Target, a polymerase beta-like protein region protein from the Microgenomates group: MKSDALKIAKKFVVSIKTNGIPVTTAYLFGSYAKGNPHPGSDIDVCIVSSKLGKDFIDEYVKLSTVAGKIDDRIEPHPMSPADFAEKYNLLAHEVKTQGIPIIL

Starting nanobody, numbered sequentially along its chain: QVQLVESVGGLVQPGDSLRLSCAASGPDIEIFAMAWFRQVPGKEREFVSHIRLLDKTKYADSVEGRFTISRDSAKRTVYLQMNTLAPEDTAAYYCAALFYPGSDYNNPGSWASWGQGTLVTVSS

The predicted pose of the binder on its target:
């Protein structure tokens, strides 16, 4: 389950890069990273990129289109490097403390 | 600040149907997701269903197949069609909204705005 989710997340990150979005770092996080998913759980993937963090809704839609070609459970979380570095960003904190880095 | 107002609930018999609505008002900011939770007094709020951007939907196991969530983005309104109601569906139903994706949509703490709740009672 965790290793399958990580394989799916890796395919997603590769596809994002193929679509012209540079990836500074990426993480699998959420229930699949913690090892306690349920049947309705998303595969949460944080994508940190210098080309993201500007228009969240547009970015979410674009990343979700890529994700849907791979696995419809993927929930993308676009983030700029500045947002990821922000110490009071609750999502960034969860990703850094509980996430699994996606190594290509 | 976005405000959420649920429709009036009701008293119904087992097997009946009921439709709830929840309308968002206030600042014209994008709503990423809307949800329904329910609560029996003395217990924690329980996830029922959510709908998010691109019409992705999820349901609690206890309601899947009986309840249907939908939305009208132009009216900033979410609906919950509740069919085949049973006494265990008796609860206060709450609408919630979220403005960016979270990591655990089943958790009430992940949601940013809440309605005041509406009572649904299913009796024999």

All structures and binding outcomes here are computed, not measured.

## Trial 1: R52M+S103N

The binder's R52, in CDR2, forms salt bridges with target D42 and E75. Its S103, in CDR3, rests against target F29 and hydrogen-bonds to E94. In the R52M+S103N variant, predicted recognition is far poorer than in the starting design, and no reliable pose emerges. Methionine cannot pair with the acids, a plausible cause, though either mutation could be responsible.

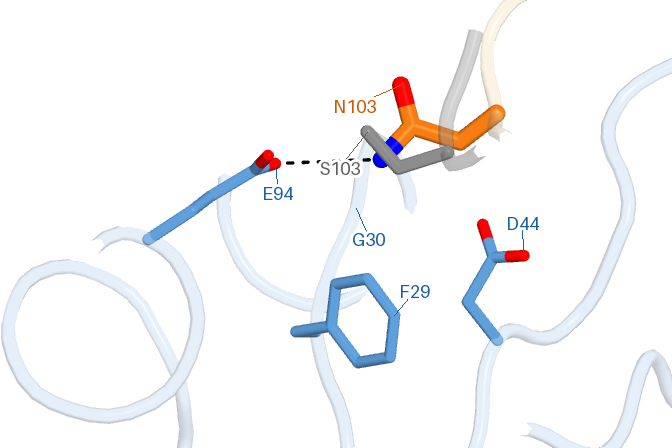
S103N near target F29, G30, D44 and E94, with the old side chain gray, the new one orange and target residues blue. The close-ups each come from a single predicted structure, whose polar contacts are dashed; a bond that most other predictions lack is treated as absent in the text.

## Trial 2: F32V+N106L

Binder F32, in CDR1, lies against target Y60, while N106, in CDR3, hydrogen-bonds to target H38. Compared with the starting design, the variant is predicted to bind much more weakly. Its placement is uncertain. Valine may be too short to reach Y60, and leucine's side chain cannot hydrogen-bond.

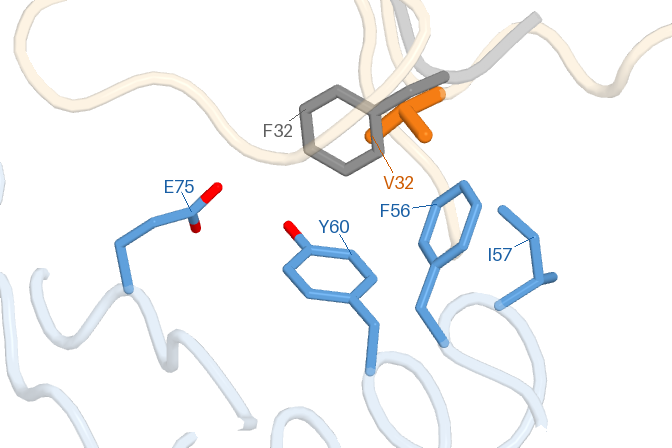
F32V beside target F56, I57, Y60 and E75.

## Trial 3: E30D

Binder E30, in CDR1, touches target I57. For E30D, the predicted strength of binding stays about the same, so the starting design stands. Aspartate still reaches I57, suggesting that the extra length matters little.

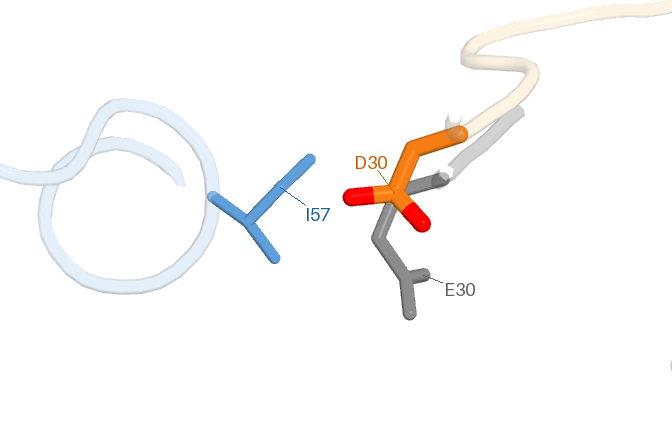
E30D beside target I57.

## Trial 4: F32V+L53Y

Binder F32 and the CDR2 residue L53 both meet target Y60, and L53 also touches I57. When F32V+L53Y is applied, contact with the target is expected to weaken sharply. The model finds no dependable pose. F32V recurs from trial 2, making it a suspect, but tyrosine could also crowd the target's helix.

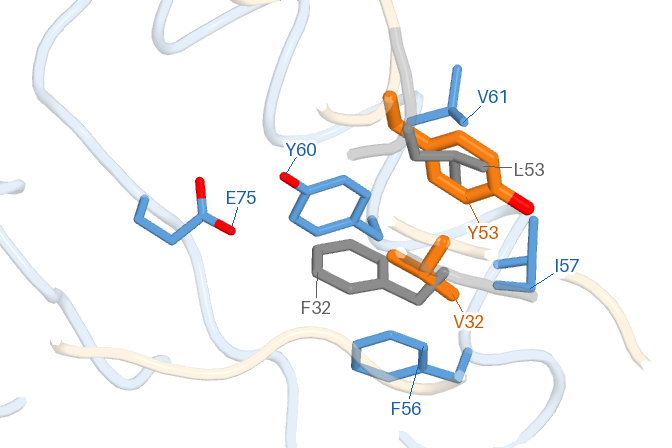
L53Y and F32V near target F56, I57, Y60 and V61.

## Trial 5: F32L+G102T

Binder F32 rests on target Y60, and G102, in CDR3, grazes target D44 and H77. In this variant, predicted recognition improves, and it becomes the best design so far.

L32 now leans on target F56, while T102 remains peripheral. Binder Y100 loses target F56, and binder P101 loses Y60. These contacts do not explain the gain. Leucine might fit better or threonine might stiffen the loop, but neither is tested alone.

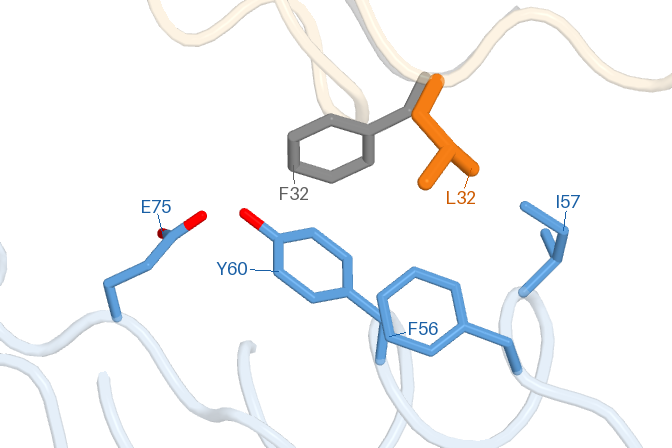
F32L beside target F56, I57, Y60 and E75.

## Trial 6: R52Y

Binder R52 pairs with target D42 and E75. Against the best design so far, R52Y is predicted to bind more weakly. Tyrosine settles against target Y60, as do binder L54 and K56, but both salt bridges vanish, along with binder Y105's hydrogen bond to E75. Added contact with Y60 apparently cannot replace charge pairing.

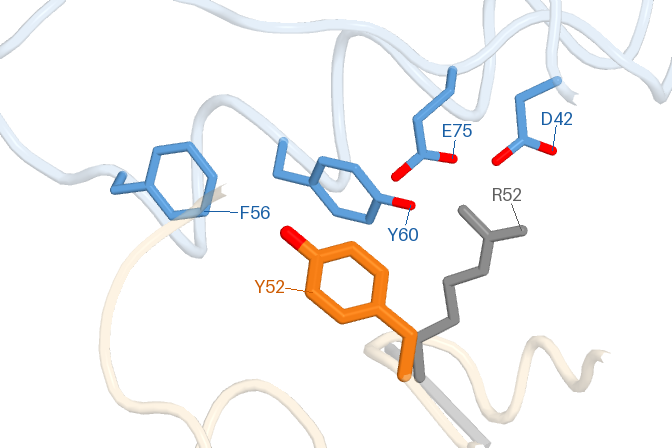
R52Y among target D42, F56, Y60 and E75.

## Trial 7: L54K

Binder L54, in CDR2, touches target V61. For L54K, predicted binding strength is essentially unchanged, and the mutation is not kept. Lysine hydrogen-bonds to target T65. Binder Y100 and P101 recover their lost contacts, while L32 leaves target F56 and binder K58 loses a hydrogen bond. The gains and losses may cancel.

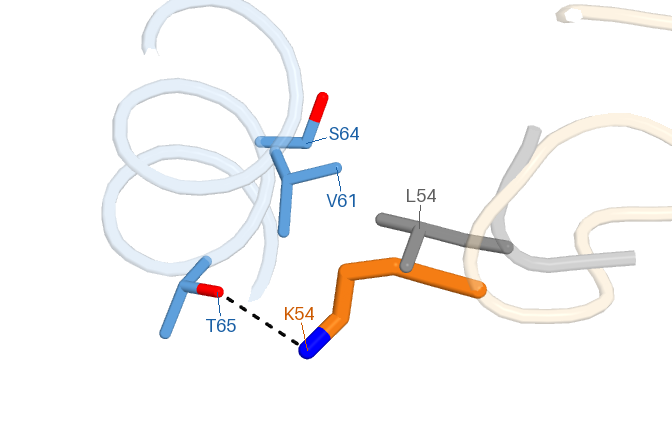
L54K beside target V61, S64 and T65.

## Trial 8: E30L+Y105R

Binder E30 touches target I57, and Y105, in CDR3, hydrogen-bonds to target E75. With both mutations applied, the interaction is expected to weaken. L30 keeps the I57 contact, and R105 forms salt bridges with D42 and E75. Binder R52 already engages those acids, so a second cation may add little, though E30L could also contribute to the decline.

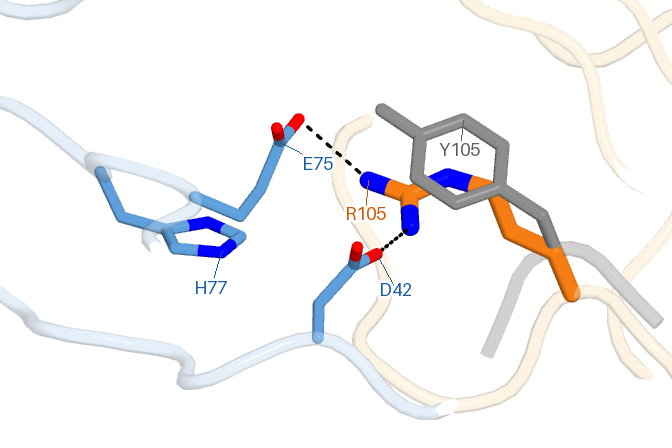
Y105R near target D42, E75 and H77.

## Trial 9: R52I+S103R

Binder R52 bridges target D42 and E75, while S103 contacts target F29 and E94. Predicted recognition by this variant is far poorer than by the best design so far, with no trustworthy pose. As in trial 1, position 52 loses its charge and position 103 grows, so lost pairing and crowding are both possible.

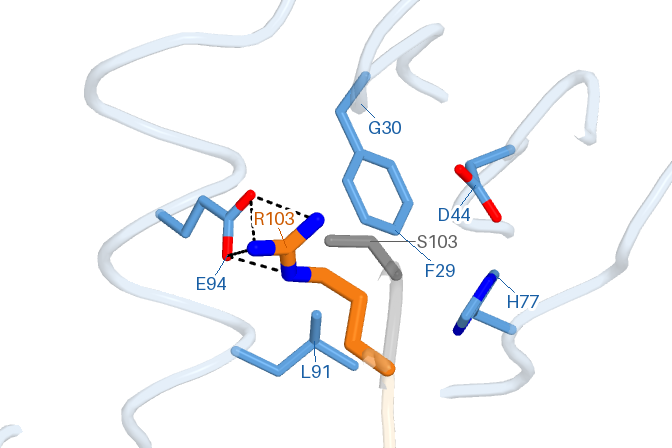
S103R among target F29, D44, H77, L91 and E94.

## Trial 10: K58L

Binder K58, in CDR2, hydrogen-bonds to the backbone of target G40. K58L and the best design so far are predicted to bind about equally, and lysine stays. Leucine simply nestles against G40, suggesting that the hydrogen bond is dispensable.

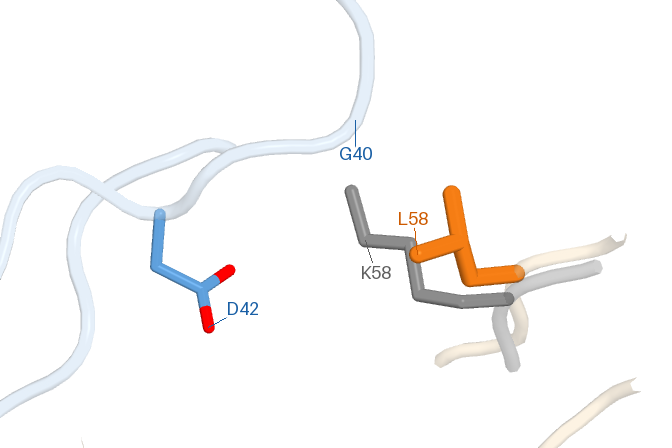
K58L beside target G40 and D42.

## Trial 11: L32W

Binder L32 sits against target F56. For L32W, computed binding strength holds roughly level, so leucine is retained. Tryptophan spreads across target F56, I57 and Y60, but binder Y105 loses its hydrogen bond to E75. That loss may offset the broader hydrophobic contact.

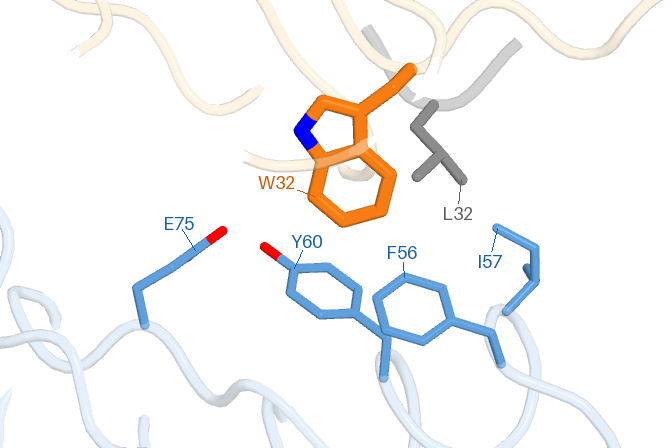
L32W beside target F56, I57, Y60 and E75.

## Trial 12: S103G+Y105H

Binder S103 touches target F29 and hydrogen-bonds to E94, while Y105 hydrogen-bonds to target E75. When both are replaced, binding is expected to weaken. G103 and H105 only skim the target. Each mutation removes a hydroxyl and its hydrogen bond to an acid, which probably accounts for the decline.

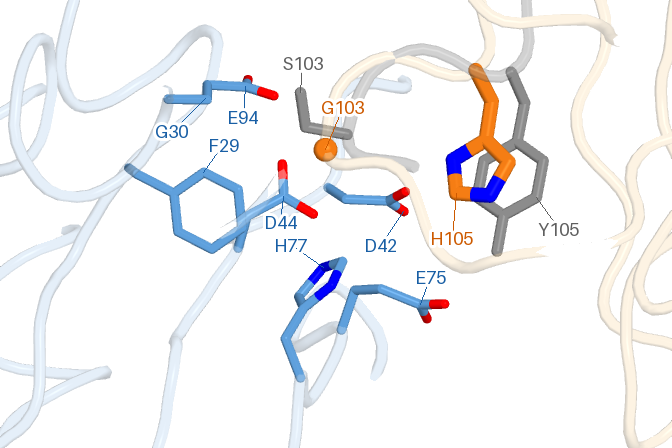
S103G and Y105H near target F29, D42, E75 and E94.

## Trial 13: R52N+Y105K

Binder R52 and Y105 both engage target E75, and R52 also reaches D42. In this variant, predicted recognition is poorer than in the best design so far. N52 hydrogen-bonds to target Y60, and K105 takes over the salt bridges to both acids. Supplying the charge from CDR3 seems not to replace the original arginine and tyrosine.

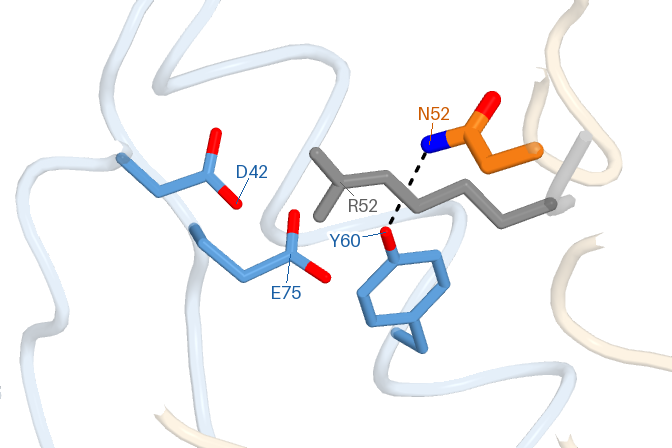
R52N near target D42, Y60 and E75.

## Trial 14: K58H

Binder K58 donates a hydrogen bond to the backbone of target G40. The K58H variant is predicted to bind more tightly and becomes the best design so far.

Histidine itself only brushes G40. Elsewhere, binder L54 meets target S64, binder K56 hydrogen-bonds to the backbone of target I74, and binder Y100 regains target F56 as L32 leaves it. The benefit may therefore be indirect, through a reseating of the loops.

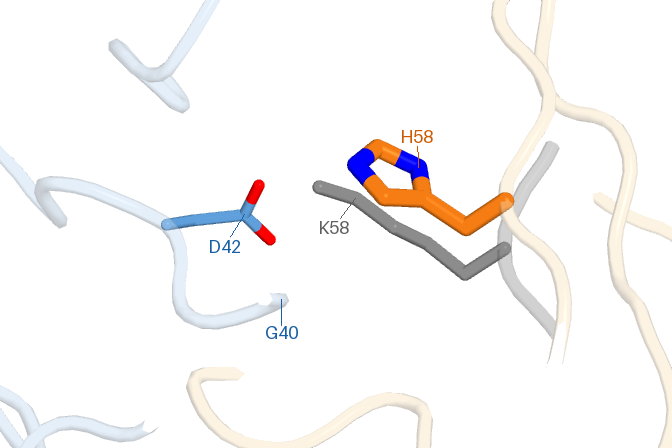
K58H beside target G40 and D42.

## Trial 15: Y100R

Binder Y100, in CDR3, lies against target F56. For Y100R, predicted binding strength grows, making this the best design so far. Arginine keeps the same partner. Its flat, charged tip could interact favorably with the aromatic ring, although the contacts alone do not account for the gain.

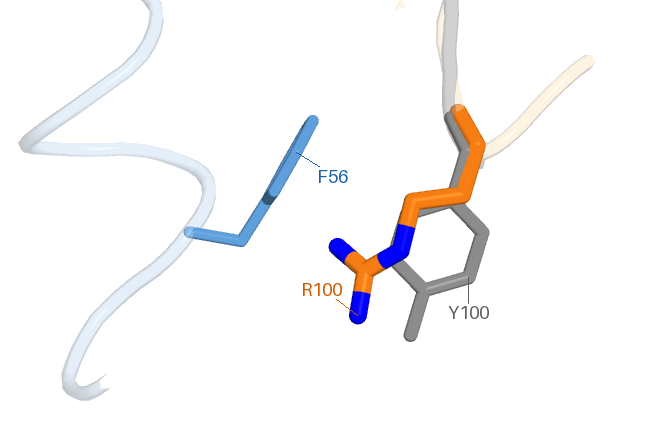
Y100R beside target F56.

## Trial 16: L54M+T102Y

Binder L54 touches target S64, and T102 lies just within reach of target D44 and H77. When L54M+T102Y is applied, binding is expected to weaken greatly.

M54 spans target Y60, V61 and S64, while Y102 hardly meets H77. Binder R52 loses its close packing with E75, and binder K56 loses a hydrogen bond to the backbone of target D72. The bulky tyrosine may displace the loops, but its effect cannot be separated from methionine's.

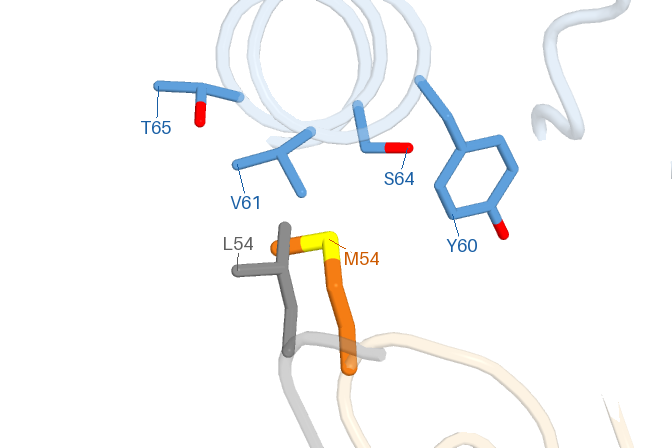
L54M beside target Y60, V61, S64 and T65.

## Trial 17: Y105H

Binder Y105 both hydrogen-bonds to target E75 and presses against it. In the Y105H variant, predicted recognition is far poorer than in the best design so far. Histidine leaves E75 and only grazes target D42, while binder L32, R52 and L54 also lose contacts. This single mutation suggests that tyrosine's reach and hydroxyl help hold the surrounding interface in place.

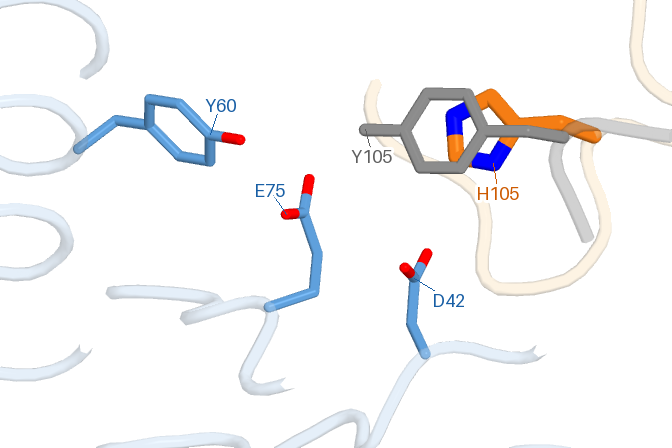
Y105H near target D42, Y60 and E75.

## What this target wants

The best design overall carries F32L+G102T+K58H+Y100R. It is predicted to bind far better than the starting design, with a confidently modelled interface.

Final sequence: QVQLVESVGGLVQPGDSLRLSCAASGPDIEILAMAWFRQVPGKEREFVSHIRLLDKTHYADSVEGRFTISRDSAKRTVYLQMNTLAPEDTAAYYCAALFRPTSDYNNPGSWASWGQGTLVTVSS

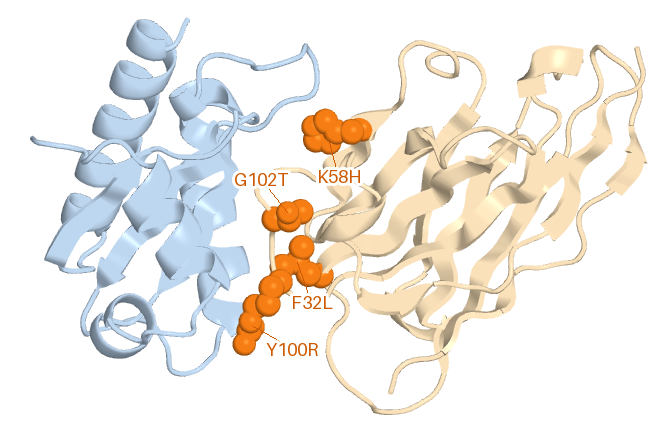
The final complex, with the target pale blue, the binder pale orange and side chains that differ from the start as orange spheres.

At the target's acidic D42 and E75, the predictions favor arginine at binder position 52 and tyrosine at 105. Every variant replacing either fares worse, even when a cation at 105 forms salt bridges. They also favor keeping the small, hydrogen-bonding S103 beside target F29 and E94, although it is only ever changed alongside another residue.

The target's F56, I57 and Y60 form a hydrophobic patch, covered by binder L32, L53, P101 and R100. Here the predictions favor arginine over tyrosine at 100 and accept leucine or tryptophan at 32. Near target G40, histidine at binder position 58 is preferred to lysine or leucine. Binder positions 30 and 54 tolerate aspartate and lysine, respectively.

Valine at 32, tyrosine at 53 or 102 and leucine at 106 call for caution, though each appears only in paired mutations. Above all, the predictions argue against giving up the R52 and Y105 interactions with the target's acids in exchange for more contact elsewhere.